Q: The target is a bacterial transcriptional regulator of the ArsR family, possibly just one domain of it, and the binder is a nanobody.

Target sequence: MADRKTLIREYKERPKPAGVFQVKNNANGKIYLASSLNVEGSLNKQEFMLSSGAHRNKALQADWKKFGRYQFTFEILQIVKITEDPGFNVKDELSLLEEIWLEELEPVGDKGYNVNEKIREV

Starting nanobody: QVQLQESGGGLVQAGGSLRLSCAASGNTFSIKRMGWYRQAPGKEREFVAGIQGSDTFYADSVKGRFTISRDNAKNTVYLQMNSLKPEDTAVYYCAAQLYGETDWYWGQGTQVTVSS

Co-folded model of the target and the binder:
């Protein structure tokens, strides 16, 4: 039977999924879209930064203050599927997925908080 | 309510190290998030490092040089600052957010000065 310290160690040592995520303002439909080599940690970071007033995206930070935390959803859109193919590169695959989602959602101007560039959250 | 007291600041030469401490008291059972922020003269306050549960976060400018850690038994968060540079000179603030609250609690700050 695994004890608490063993379970915590196993959680910390597990592979961290890379992926594409969004922060959506449900009050106005605007989306902040980004990718990360650690998508779960990066979603936690978004909420951490917004809650402290320190998020780098000033428009998103302002809307967070205006509309409040419960208007926002934090969602993983897609996780990079790891393959055994020769030449597979998680960073390249992540970049391609981010491009696809940027084209699908177009989260700029009235539709979002992005400024027409890919965003790699760390 | 929580109270936060920073310590460990001071004058250090470039390349040196300092360890900041932030002792929390009061309603510490409800702390969800803690972090370190800094403000240099003439600049806005900026995020340095944060901790939530087992997750840690760093500003790009300090990643690889600074390490945040927590001692739950002492209700204390630390910032180990290595390879210090003159641009790290600032007042460093500890901050905490409680579960169920939107506002953060802030310490009074501790001065870190890095000389060339």
């Amino acid at each position: 039977m695994a004890d608490r310290k063993t379970l915590i160690r196993e959680y910390k040592e597990r592979p961290k999924p890379a992926g594409v995520f969004q922060v959506k303002n449900n009050a106005n439909g605007k989306i902040y879209l980004a990718s990360s080599l650690n998508v779960e940690g990066s979603l936690n970071k978004q909420e951490f930064m917004l809650s402290s007033g320190a998020h780098r995206n000033k428009a998103l930070q302002a809307d967070w203050k205006k509309f409040g935390r419960y208007q926002f959803t934090f969602e993983i859109l897609q996780i990079v599927k790891i393959t055994e193919d020769p030449g597979f590169n998680v960073k390249d695959e992540l970049s391609l997925l981010e491009e696809i989602w940027l084209e699908e959602l177009e989260p700029v101007g009235d539709k979002g908080y992005n400024v027409n560039e890919k965003i790699r959250e760390v | 309510q929580v109270q936060l007291q920073e310590s460990g600041g001071g004058l250090v030469q470039a390349g040196g190290s300092l360890r900041l401490s932030c002792a929390a008291s009061g309603n510490t059972f409800s702390i969800k998030r803690m972090g370190w922020y800094r403000q240099a003269p003439g600049k806005e306050r900026e995020f340095v490092a944060g901790i939530q549960g087992s997750d840690t976060f760093y500003a790009d400018s300090v990643k690889g040089r600074f390490t945040i850690s927590r001692d739950n038994a002492k209700n204390t968060v630390y910032l180990q600052m290595n390879s210090l540079k003159p641009e790290d000179t600032a007042v460093y603030y500890c901050a905490a957010q409680l579960y169920g609250e939107t506002d953060w609690y802030w310490g009074q700050g501790t001065q870190v000065t890095v000389s060339s």

With both chains numbered sequentially, rather than by an antibody scheme, where is the site?

A: It centres on the target's helical stretch from N44 to S52, with R69 and Y70 nearby. The nanobody's R33, F47, Q52, F57 and W104 surround target F48. Its R33 also forms a salt bridge with target E47, and its Y37 hydrogen-bonds to target S52. All structures and outcomes here are computed, not measured.

Q: Call the best design so far the baseline. Would the swap G35S, in CDR1, be expected to raise or lower binding?

A: Neither; it would likely leave binding unchanged. Glycine only grazes target F48, and serine grazes both F48 and S52. Neighbouring contacts shift a little, but the small side chain seems to fit without adding much. The baseline stays.

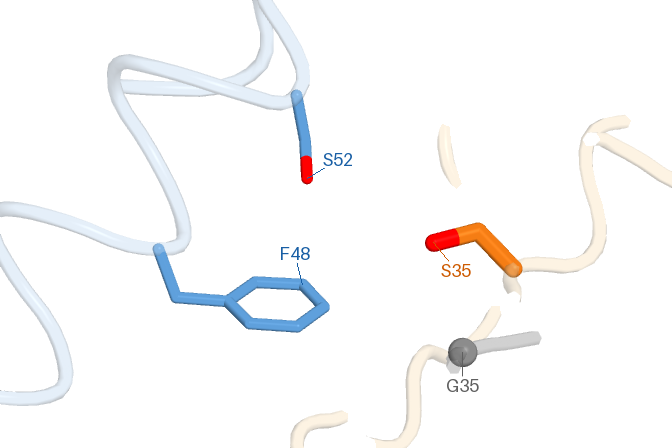
G35S beside target F48 and S52, with the old side chain gray, the new one orange and the target's residues blue. These views use one predicted model apiece and draw its polar contacts as dashes; a bond that most other predictions lack is treated as absent in the text.

Q: Does W104H, in CDR3, reduce predicted binding?

A: Yes, it reduces it. The tryptophan lies against target F48, S51 and S52 and hydrogen-bonds to the S51 backbone. With histidine, no reliable bound arrangement emerges. It can still donate a hydrogen bond, but probably lacks the reach and surface of the larger ring.

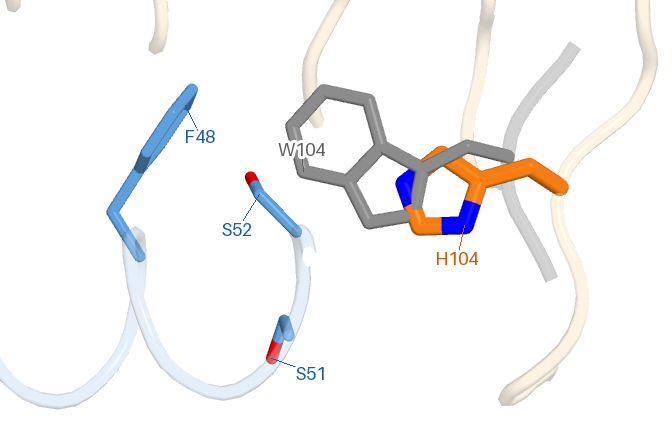
W104H beside target F48, S51 and S52.

Q: Is the target predicted to be bound less tightly after R33V in CDR1 and F57Q in CDR2?

A: Yes, far less tightly. Valine cannot reproduce the arginine's salt bridge to target E47 or its hydrogen bond to S51. Glutamine removes a ring that rests on target N44, K45 and F48. The complex becomes uncertain, and this pair cannot show which loss matters more.

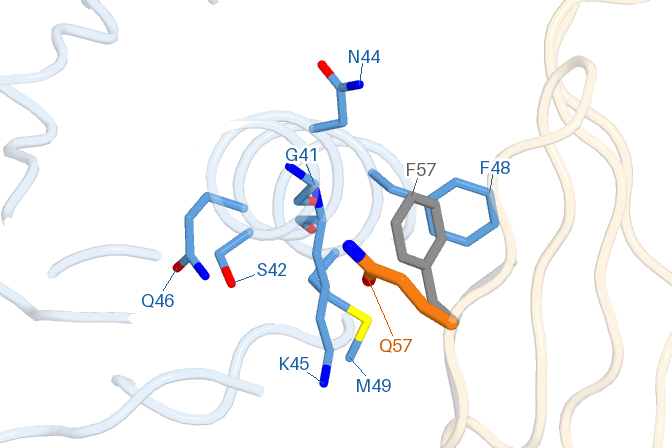
F57Q overlaid on the baseline's pose, near target N44, K45 and F48.

Q: Would Y58I in CDR2, together with W104F, be expected to raise or lower binding?

A: Lower it, most likely, and by a lot. Y58 only brushes target K45, whereas W104 is well engaged, and a phenylalanine side chain has no donor for the target's S51 backbone. That makes W104F the likelier cause, though the swaps are not separated and there is no trustworthy structure to inspect.

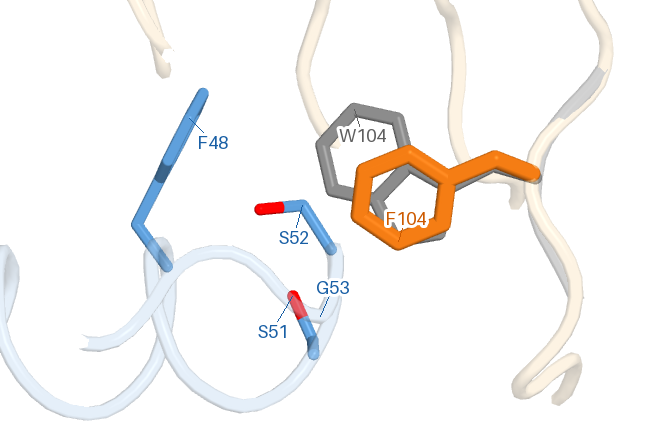
W104F overlaid on the baseline's pose, near target F48, S51 and S52.

Q: Do M34W in CDR1 and G50F in CDR2 reduce predicted binding?

A: Yes, sharply, leaving no convincing complex. Both original residues make only glancing contact with target F48, but that need not mean there is spare room. A ring at 50 may take the space F48 occupies, and position 34 usually points into a nanobody's core, where tryptophan may not fit.

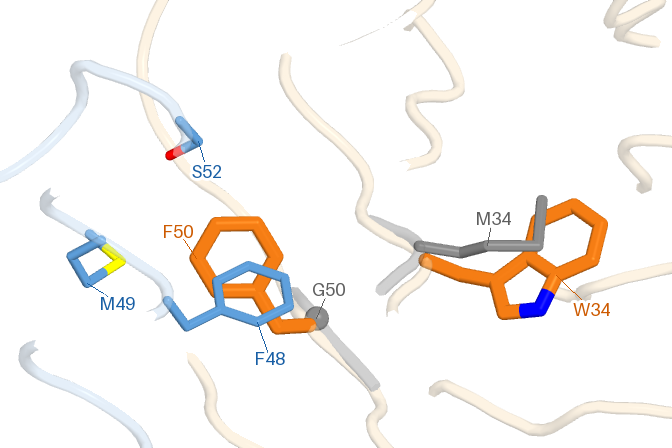
G50F and M34W overlaid on the baseline's pose, near target F48, M49 and S52.

Q: Is the target predicted to be bound less tightly after F57Q alone?

A: Yes, far less tightly. Losing the ring against target N44, K45 and F48 is enough to leave the binder without a dependable placement. Flexible, polar glutamine is presumably a poor substitute for a flat face against F48 and the hydrocarbon part of K45. This swap could explain the earlier result with R33V by itself.

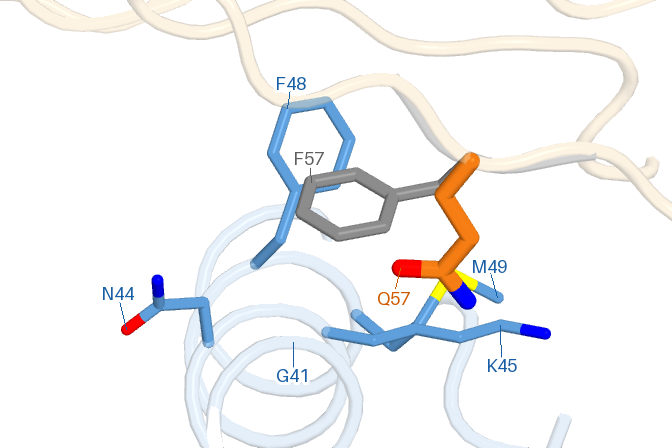
F57Q overlaid on the baseline's pose, near target N44, K45, F48 and M49.

Q: Would R33F, with Q52W in CDR2, be expected to raise or lower binding?

A: Lower it greatly, most likely. The binder's R33 and Q52 both lie against target F48, so aromatic replacements might seem suitable, yet no clear binding mode results. The pair removes the positive charge facing target E47, and two added rings may crowd each other.

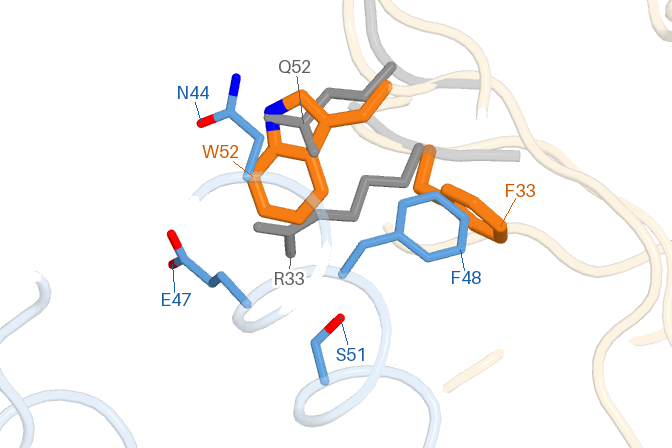
R33F and Q52W overlaid on the baseline's pose, near target N44, E47, F48 and S51.

Q: Do G50E and Q97T, the latter in CDR3, reduce predicted binding?

A: Yes, severely. The binder's G50 just reaches target F48, and its Q97 just reaches target S51. The variant has no reliable placement, so the cause is a guess, but burying a glutamate's charge beside a nonpolar ring would be costly.

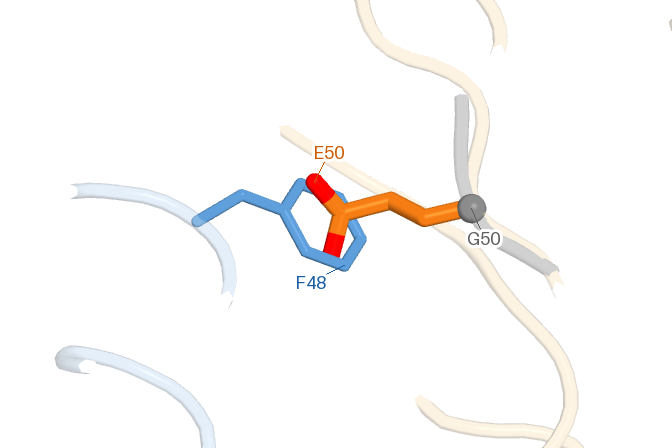
G50E overlaid on the baseline's pose, next to target F48.

Q: Is the target predicted to be bound less tightly after T102Q, in CDR3?

A: No, more tightly. Threonine skims target S51, while the longer glutamine extends to target R69 and Y70, where its amide could find polar partners. These contacts are light, and the binder's R33 loses its hydrogen bond to S51, so they explain the gain only partly. This design becomes the baseline.

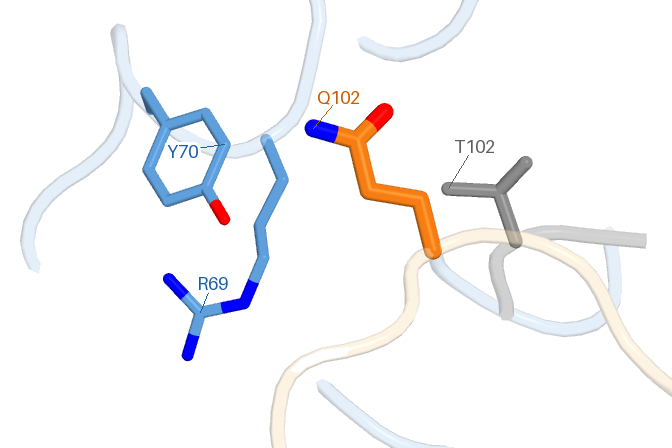
T102Q beside target R69 and Y70.

Q: On that baseline, would W104K be expected to raise or lower binding?

A: Lower it, most likely, and steeply. Lysine is long and can donate hydrogen bonds, but has no broad face to lay across target F48, S51 and S52, and the arrangement becomes uncertain. As with histidine, a donor without tryptophan's shape appears insufficient.

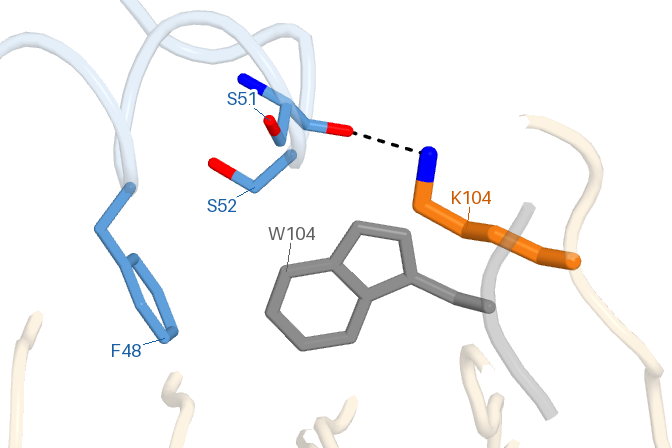
W104K beside target F48, S51 and S52.

Q: Do K32D, in CDR1, and F57Y reduce predicted binding?

A: No, they increase it. The binder's K32 sits near the likewise positive target R69. Aspartate makes no lasting contact, so any benefit probably comes from removing that repulsion. Tyrosine keeps a ring on target K45 and F48, although the contacts of binder positions 55 and 57 with N44 drop away. Neither swap can take sole credit, and both join the baseline.

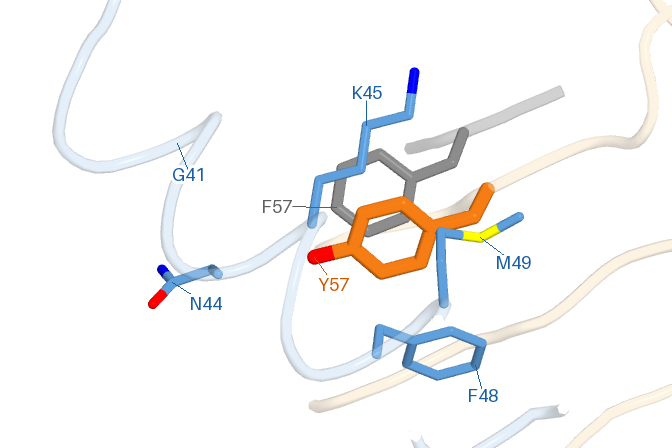
F57Y beside target N44, K45 and F48.

Q: Is the target predicted to be bound less tightly after F29S and R33K, both in CDR1?

A: No, more tightly. Position 29 has no stable contact with the target before or after. Lysine at 33 does what arginine does, pairing with target E47 and resting on F48 and S51, still near the positive R69. The binder's D32 now even lies near the negative target E47. The contacts do not explain the gain, but both swaps are carried forward.

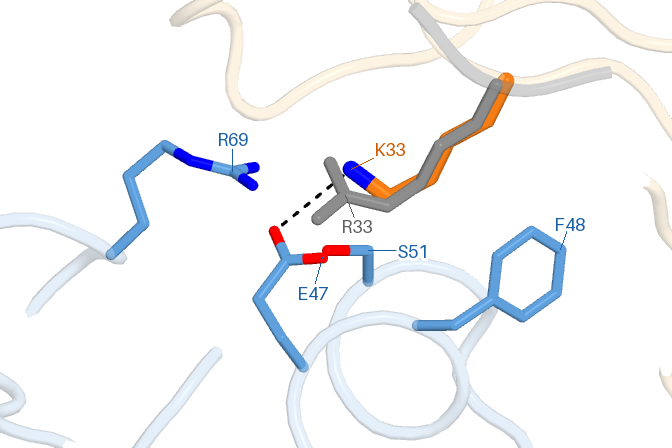
R33K among target E47, F48, S51 and R69.

Q: Would G50N with Q52V be expected to raise or lower binding?

A: Lower it considerably, most likely. Asparagine adds a polar side chain where glycine sits at the edge of target F48, and the short, branched valine may lose the glutamine's contact with that ring. No credible complex emerges, and either swap could be responsible.

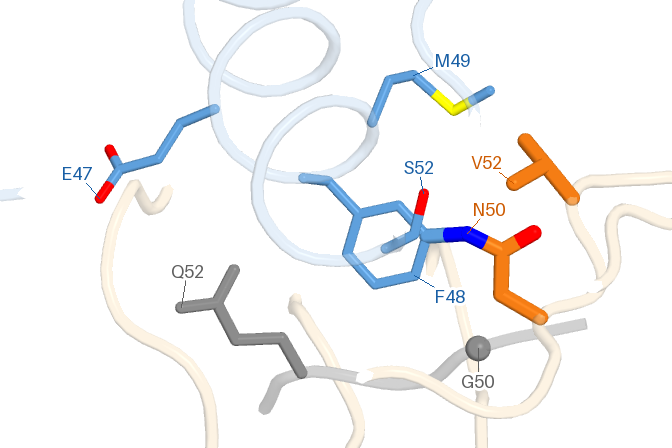
G50N and Q52V near target E47, F48, M49 and S52.

Q: Do K33R and G50Y reduce predicted binding?

A: Yes, heavily, and the binder's position becomes uncertain. Arginine at 33 pairs with target E47 in earlier baselines, so it is an unlikely cause of so large a drop. Suspicion falls on the tyrosine, which probably competes with target F48 for the space that glycine leaves open.

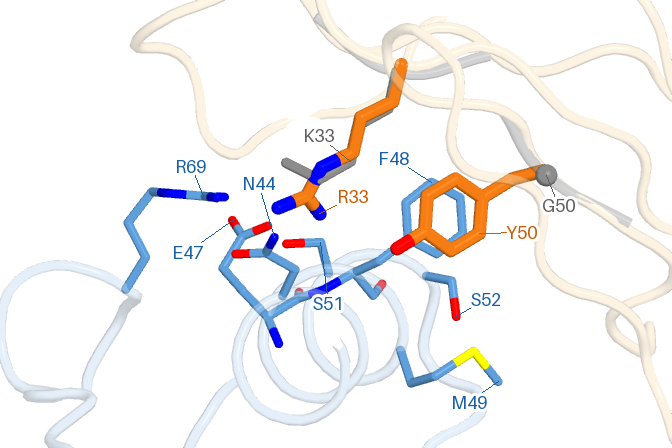
K33R and G50Y overlaid on the baseline's pose, near target E47, F48, S51 and R69.

Q: Is the target predicted to be bound less tightly after G100A, in CDR3?

A: No, about equally tightly. This position hydrogen-bonds to target Y70 through its own backbone, which alanine can do as well. The binder's Q102 loses a hydrogen bond to the backbone of target W64, with little apparent cost. The baseline keeps its glycine.

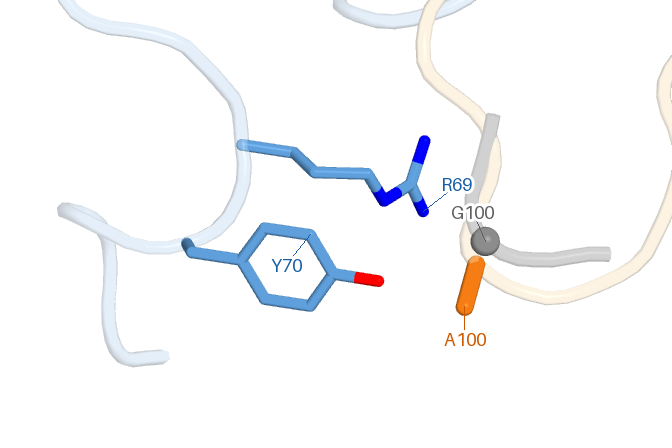
G100A beside target R69 and Y70.

Q: Would K33V, with I51V in CDR2, be expected to raise or lower binding?

A: Lower it a great deal, most likely, and the nanobody docks differently. Valine at 33 still meets target F48, but loses the salt bridge to E47 and the contact with S51. Binder position 51 only grazes F48 with either side chain. Losing the long, charged lysine is the more plausible cause, though it is not isolated.

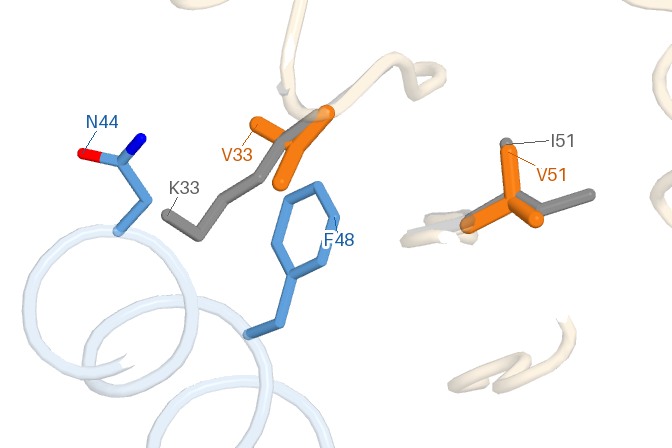
K33V and I51V near target N44 and F48, with the baseline overlaid on this design's pose.

Q: Does Q52W alone reduce predicted binding?

A: No, binding holds. Glutamine lies against target F48 only, while tryptophan also covers N44 and E47. The binder's D32 is no longer close to E47, but its K33 loses the salt bridge there, so gains and losses may cancel. This points to R33F, or the combination, as the trouble in the earlier pair, although the baseline has since changed. Q52 stays.

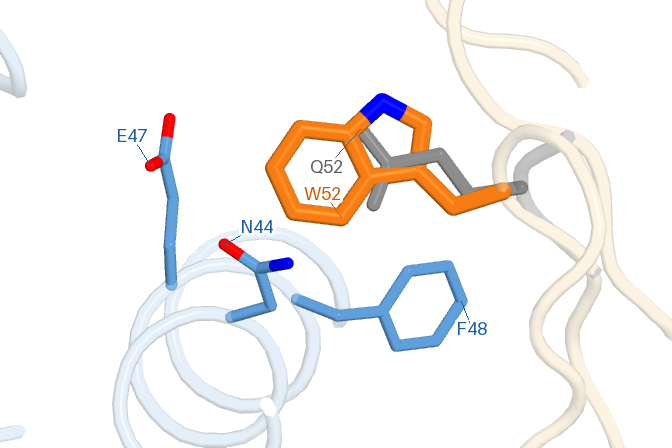
Q52W beside target N44, E47 and F48.

Q: Is the target predicted to be bound less tightly after Y57G and, in CDR3, E101L?

A: Yes, far less tightly, with no dependable complex. Glycine strips away the ring on target K45 and F48, echoing F57Q. E101 hydrogen-bonds to target R69 through its own backbone, which leucine could in principle preserve, though a negative charge near that arginine is lost. The missing ring is the stronger suspect.

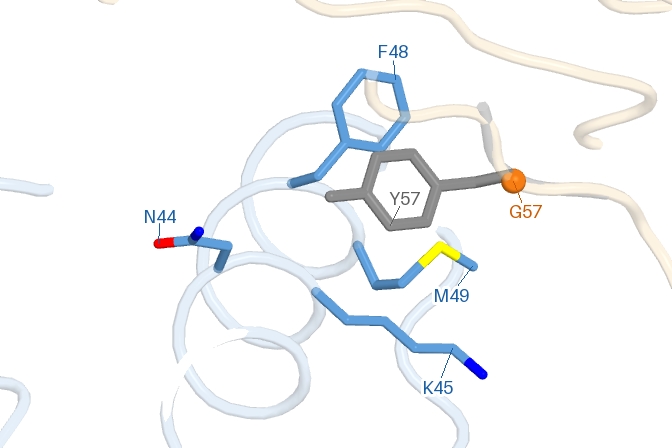
Y57G overlaid on the baseline's pose, near target N44, K45, F48 and M49.

Q: Which design is best overall?

A: The one carrying F29S, K32D, R33K, F57Y and T102Q. It is predicted to bind far better than the starting nanobody, with a confidently modelled interface.

Its sequence: QVQLQESGGGLVQAGGSLRLSCAASGNTSSIDKMGWYRQAPGKEREFVAGIQGSDTYYADSVKGRFTISRDNAKNTVYLQMNSLKPEDTAVYYCAAQLYGEQDWYWGQGTQVTVSS

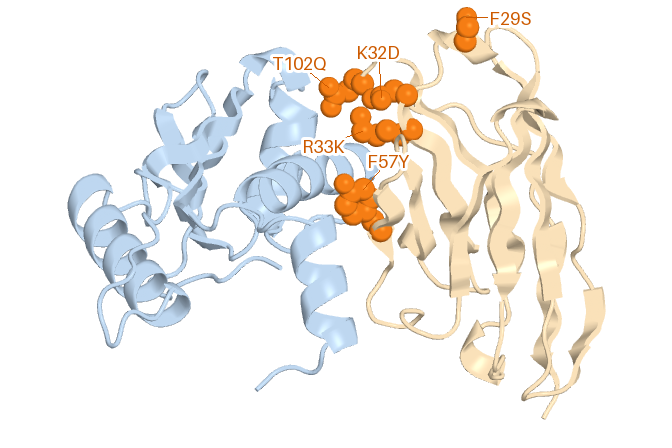
The whole final complex, with the target pale blue, the binder pale orange and the side chains that differ from the start as orange spheres.

Q: What does this target want from a binder?

A: The predictions favor a close fit around target F48, made by the binder's K33, F47, Q52 and Y57. Position 57 suits an aromatic ring, and 33 a long, positive side chain facing target E47, although the salt bridge can apparently be traded for packing by tryptophan at 52. Tryptophan is favored at 104, where it joins the framework's Y37 and F47 against target S52 and hydrogen-bonds to the S51 backbone.

At the edge of the site, the predictions favor glutamine at 102, which in the best design hydrogen-bonds to the backbones of target W64 and R69. The backbones of binder G100 and E101 add bonds to target Y70 and R69.

The changes to avoid are replacing W104, removing the ring at 57 and, less certainly, putting a nonpolar residue at 33 or a positive charge at 32 near target R69. Binder position 50 seems best left as glycine: every replacement comes with a large predicted loss, though always alongside another swap.